Antibody Fv design against an NTF2 domain-containing protein

The target is an NTF2 domain-containing protein from seed plants (Spermatophyta): MDPDTVAKAFVEHYYNMFDSNRAGLANLYQDASMLTFEGQKTQGSQNIVAKLTALPFHQCKHHITTVDCQPSGPAGGMLVFVSGNLQLAGEQHALKFSQMFHLMPTPQGSYYVYNDIFRLNYA

The starting Fv, numbered sequentially along its heavy (H:) and light (L:) chains, with target residues left unprefixed below, is: VH: QVQLQQSGADLVRPGASVKLSCTASGFLILIQAIHWVKQRPEQGLEWIGRISPIGDDAKYAPKFQDKATLTADTSSNTAYLQLSSLTSEDTAVYYCGRFLHNSSWGQGTTLTVSS VL: DIVMTQSQKLMSTSVGDRVSITCKASQIVSNYLAWYQQKPGQSPKPLIYLASKRYTGVPDRFTGSGSGTDFTLTINNVQSDDLADYFCLQEYSEPLTFGAGTKLELK

In silico complex, binder last:
Amino acid sequence: MDPDTVAKAFVEHYYNMFDSNRAGLANLYQDASMLTFEGQKTQGSQNIVAKLTALPFHQCKHHITTVDCQPSGPAGGMLVFVSGNLQLAGEQHALKFSQMFHLMPTPQGSYYVYNDIFRLNYA
Amino acid sequence: QVQLQQSGADLVRPGASVKLSCTASGFLILIQAIHWVKQRPEQGLEWIGRISPIGDDAKYAPKFQDKATLTADTSSNTAYLQLSSLTSEDTAVYYCGRFLHNSSWGQGTTLTVSS
Amino acid sequence: DIVMTQSQKLMSTSVGDRVSITCKASQIVSNYLAWYQQKPGQSPKPLIYLASKRYTGVPDRFTGSGSGTDFTLTINNVQSDDLADYFCLQEYSEPLTFGAGTKLELK
């Protein structure tokens, strides 16, 4: 299966889970994972999900505009870059965002989010 | 709510083939590999192999290389274990599962090979 | 293949005791060692991953220790609900391999 197909499937799953059952995102992160959200760094699956569930996004919908994917080197990692719009309940205008995921393989043949960088795009 | 739902118990004759299924919910098998394990009371737990999320890349324990075939259907989020040329030694409970940080096991499928 | 040896097949204990179950790998597996609990008729229940980390919902009376080749699962203040089979799994190298198990029963 080609990288672009994998990236699109991952992105669809991630944001469906984020928008419907954010606590379920813990399955995608590990202790070594790091999230940078608007410049604020958080490490570890439990801390990352706690950060995400505490955001003032109690009802939101991500609408994906673009998904790009590249290999991240010889270790089998994947960089996934997303741009789109984040619609919050009760807000007239959607927020533009970008997010980078660095997926890394495990020795057991799975993938997890090793790095995660989220930015709202104000310009 | 992560769940791995396995197909029901099966009774088959020696020499036949069988295909066991494992349907995942709460995660994508494209991203997280599905492992298969055989359990017999006298032989304990034996790792059969796993199917990798990207492509049709399956790995097998040497003992099962000529016995087992692992496949997956990513559109239905379902993994399959096919066992061929069945003998009484294949009578066991078969589990599918995820390992390491995200350990989840299916309920098991009992296979009985009897003449 | 990496052989996982659990030298004690059966251990007798009493409620409130401290029990240590050992697992030895024939080769270094770093900290890629997991512990599972299994009761009759049930799927294995995950306890410990990466030698010492508890899965969510596992009581803190279960502790894992060790690295390299020698690993221990310790159960403090054994409860009647802890009577089960316990086995290790190395996740370092394929083929993945399990210990033969240690059965914990009441005296």

All structures and effects described here are predictions from a model, and none has been checked by experiment.

The first variant combines H:Q32I, H:F99A and H:H101Q. H:Q32 hydrogen-bonds to the N27 backbone and lies against S110, H:F99 has no stable contact, and H:H101 packs and hydrogen-bonds with Q30. Predicted affinity increases, and this variant becomes the parent. H:A99 now meets Q108, H:R98 bonds to the N27 backbone, and H:L28 reaches A9. H:I32 and H:Q101 both lose their predecessors' hydrogen bonds. A smaller H:99 may let CDR-H3 settle closer, though no swap can be credited alone.

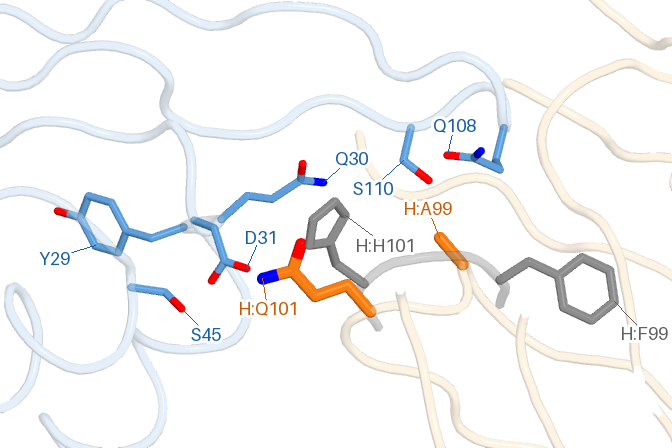
H:H101Q and H:F99A near Q30, D31 and Q108, with old side chains gray, new ones orange and target residues blue. Only one of the repeated predictions is pictured each time, with dashes for its possible hydrogen bonds; some don't hold up in repeat predictions, and the text doesn't count them.

Next come H:I31R and L:L50I. H:I31 packs against F10 and pairs backbone to backbone with Y111, while L:L50 only grazes D31. The predicted effect is strongly negative, and the model cannot place the Fv reliably. A charge forced against the hydrophobic F10 surface is the likelier cause, although the swaps are not separated.

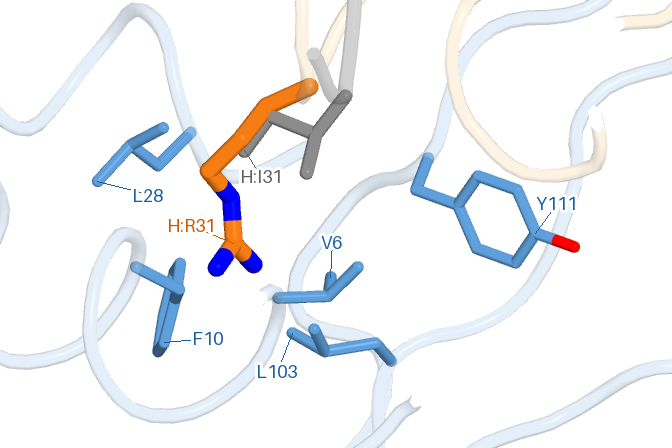
H:I31R, overlaid on the parent's pose, near V6, F10 and Y111.

H:I54V, L:K53R and L:E91D are made together. H:I54 rests on V6 and Y111, L:K53 forms a salt bridge with D31, and L:E91 packs on Q108 and bonds to it through its own backbone. Conservative as they are, the swaps are expected to reduce affinity sharply, and no dependable pose emerges. Valine and aspartate are each one carbon shorter, so either may fall short of its partner.

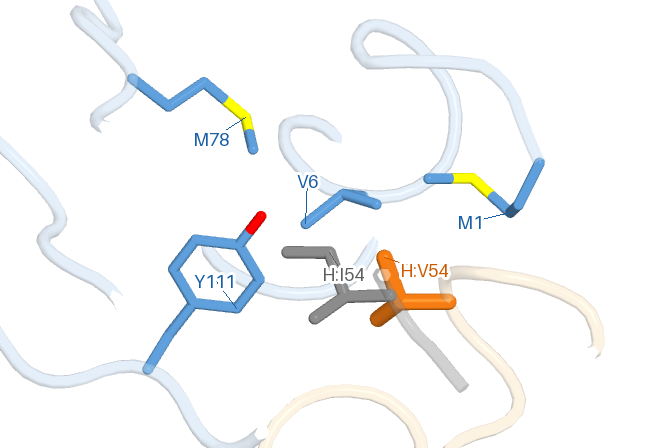
H:I54V beside M1, V6, M78 and Y111.

H:L28N changes a CDR-H1 leucine that lies against A9 and H13 on a target helix. Predicted affinity decreases steeply, with the binding mode left uncertain. Asparagine is close to leucine in size, which suggests that this spot needs nonpolar surface.

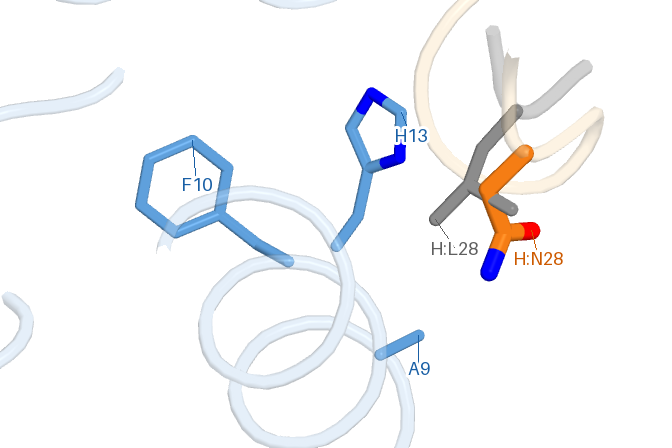
H:L28N beside A9, F10 and H13.

Another variant carries H:R98L, H:N102V and L:L50F. Both heavy-chain residues hydrogen-bond to the N27 backbone, H:N102 also packs on N27, and L:L50 brushes D31. The predicted effect is negative. H:V102 still touches N27, but H:L98 and L:F50 make no lasting contact. Neither aliphatic side chain can hydrogen-bond, so leaving the N27 backbone without these partners plausibly explains the loss.

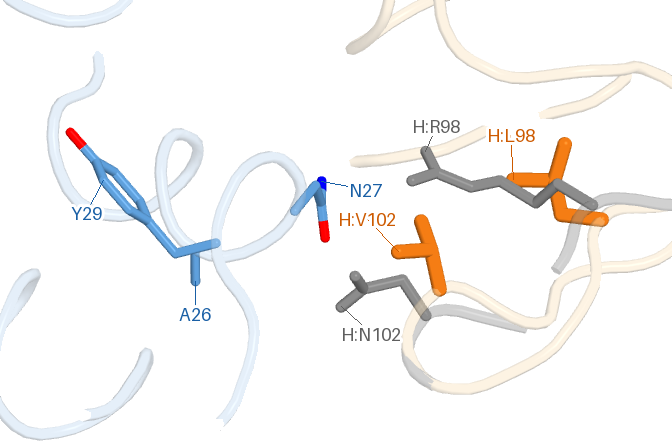
H:N102V and H:R98L near A26, N27 and Y29.

H:G55L adds a side chain at a CDR-H2 position with no stable target contact. It is expected to enhance affinity and is carried forward. H:L55 packs on Y111, probably extending the hydrophobic patch begun by H:I54. Elsewhere, H:Q101 gains a hydrogen bond to D31.

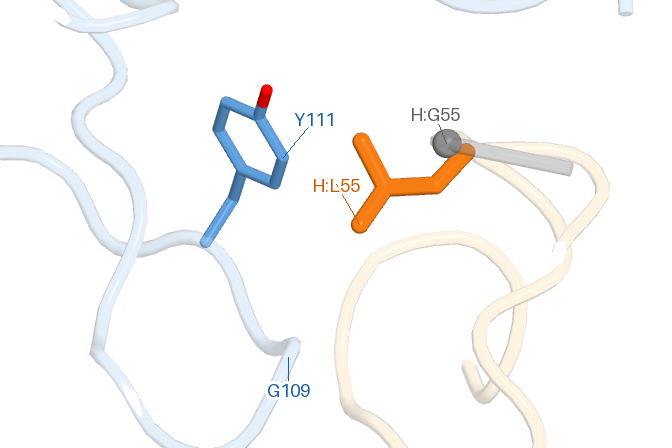
H:G55L next to G109 and Y111.

H:A33P replaces an alanine that sits against G109 and hydrogen-bonds to S110 through its backbone. Here the predicted effect is heavily negative, and the complex cannot be modelled with confidence. Proline lacks an amide hydrogen and restricts the backbone, either of which could disrupt pairing with this target strand.

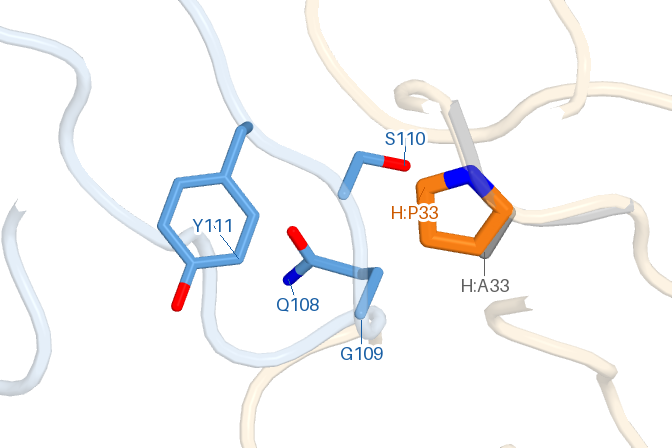
H:A33P, overlaid on the parent's pose, along Q108 to Y111.

H:I32Y is paired with H:Q101S. H:I32 only skims S110 and Y111, whereas H:Q101 packs on Q30 and hydrogen-bonds to S45 and to D31, including its backbone. Predicted affinity decreases greatly, and there is no trustworthy pose. Serine may be too short for that polar network, or tyrosine too bulky beside the strand.

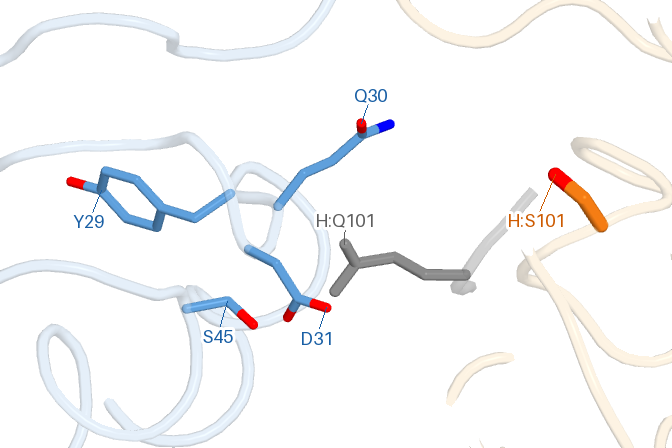
H:Q101S, overlaid on the parent's pose, near Q30, D31 and S45.

H:L100G removes a CDR-H3 side chain that packs on T106 and Q108. Predicted affinity increases substantially, making this the new parent. H:G100 hardly touches Q108, while H:R98 gains a hydrogen bond to N27. Lost packing does not explain the gain; perhaps leucine crowds this polar loop, or glycine lets CDR-H3 adopt a better shape.

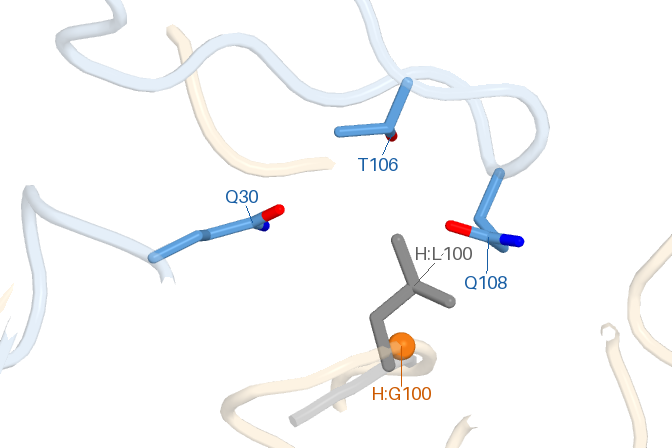
H:L100G near Q30, T106 and Q108.

L:K53R, now on its own, alters the lysine that forms a salt bridge with D31. Predicted affinity is essentially unchanged, so the parent stays. Arginine makes the same bridge, and either cation seems to serve. This points to H:I54V or L:E91D as the trouble in the earlier triple swap, though the parent has changed since.

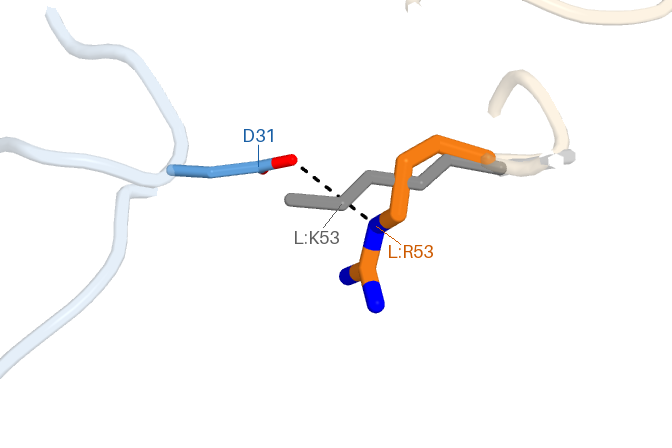
L:K53R opposite D31.

H:L28Y comes with H:S52T. H:L28 contacts H13, and H:S52 hydrogen-bonds to the G109 backbone. The pair is expected to reduce affinity. Both contacts survive, but H:L30 moves from M1 and V6 to A9, H:I31 gains packing on Y111, and L:Y49 leaves D31. Extra bulk at either position may shift the Fv on the target.

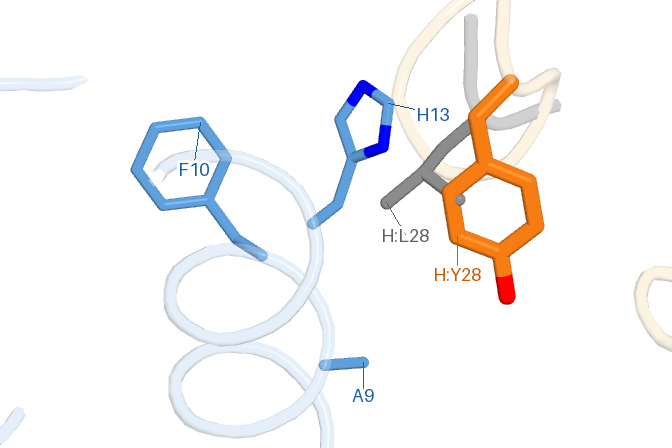
H:L28Y beside A9, F10 and H13.

H:S52R changes only the serine that bonds to the G109 backbone. The predicted effect is markedly negative. Arginine packs on G109 without the hydrogen bond, and H:L30 again trades M1 and V6 for A9. New contacts from H:G26 to N27 and H:I31 to Y111 do not compensate. Since both variants that enlarge H:52 show the H:L30 shift, room here appears limited.

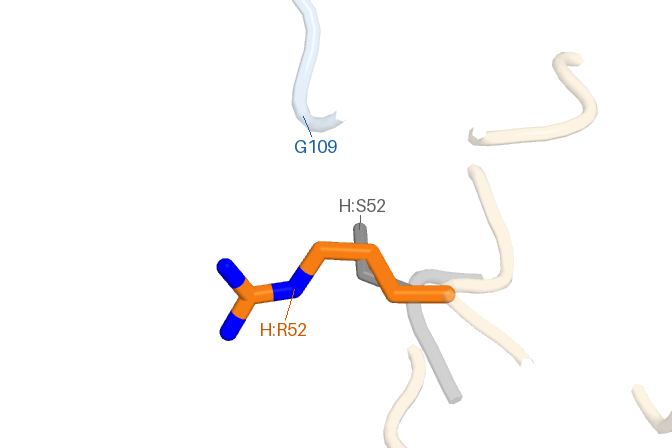
H:S52R against G109.

H:I32Q restores the starting glutamine, alongside L:Y32E. H:I32 has only glancing contact with S110 and Y111, and L:Y32 packs on P107. The predicted effect is positive, and both swaps are kept. H:Q32 regains its hydrogen bond to the N27 backbone, while L:E32 just grazes P107 and Q108. The recovered bond is the more evident explanation, but the glutamate may contribute.

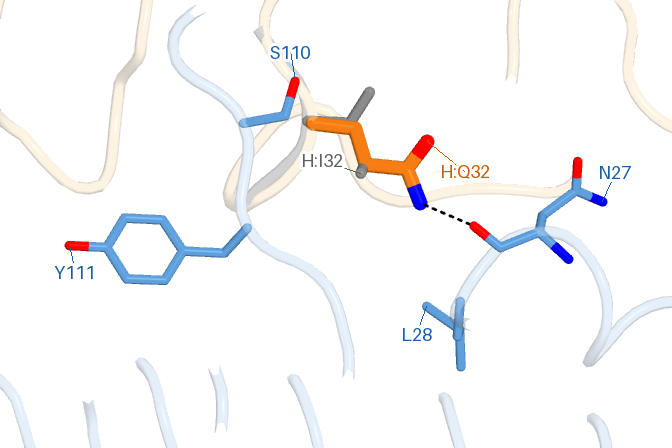
H:I32Q among N27, L28, S110 and Y111.

H:S103A alters a CDR-H3 serine with no stable target contact. The predicted effect is neutral, and the parent is retained. Alanine makes no steady contact either, consistent with a position outside the interface.

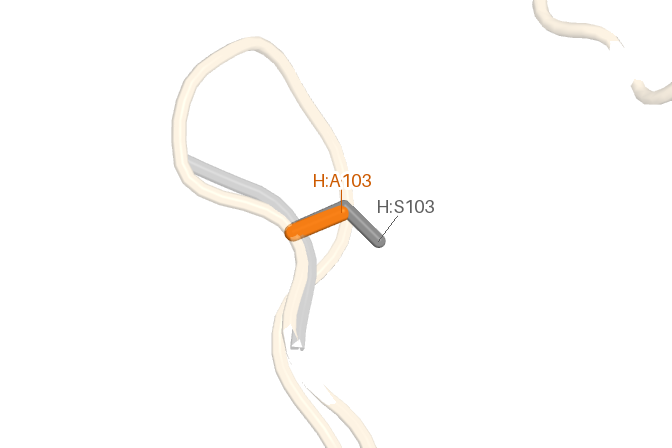
H:S103A, with no target residue close enough to draw.

The best design is therefore the H:I32Q and L:Y32E variant, which differs from the start by H:G55L, H:F99A, H:L100G, H:H101Q and L:Y32E. Its interface is confidently modelled and its predicted affinity is much higher than the start's: VH: QVQLQQSGADLVRPGASVKLSCTASGFLILIQAIHWVKQRPEQGLEWIGRISPILDDAKYAPKFQDKATLTADTSSNTAYLQLSSLTSEDTAVYYCGRAGQNSSWGQGTTLTVSS VL: DIVMTQSQKLMSTSVGDRVSITCKASQIVSNELAWYQQKPGQSPKPLIYLASKRYTGVPDRFTGSGSGTDFTLTINNVQSDDLADYFCLQEYSEPLTFGAGTKLELK

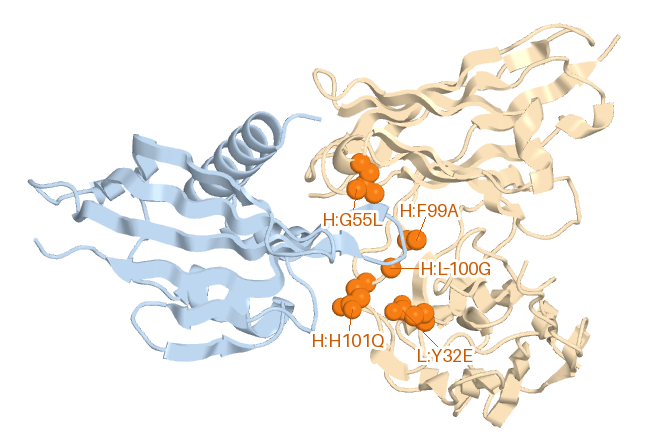
The final complex, with the target pale blue, the binder pale orange and side chains that differ from the start as orange spheres.

The predictions favor nonpolar side chains at H:28, H:30, H:31, H:54 and H:55 to cover V6, F10, H13 and Y111. Along Q108 to Y111, they favor backbone hydrogen bonds from H:I31, H:A33 and L:E91, supported by H:H35 and a small H:S52. N27 suits polar partners at H:32, H:98 and H:102, while Q30 and D31 suit a long polar residue at H:101. Small residues are favored at H:99 and especially H:100, and lysine or arginine serves at L:53.

The swaps to avoid, on these predictions, are asparagine at H:28, proline at H:33 and arginine at H:52. Evidence from combined swaps also cautions against charge at H:31, aliphatic replacements facing N27, and shorter side chains at H:54, H:101 or L:91.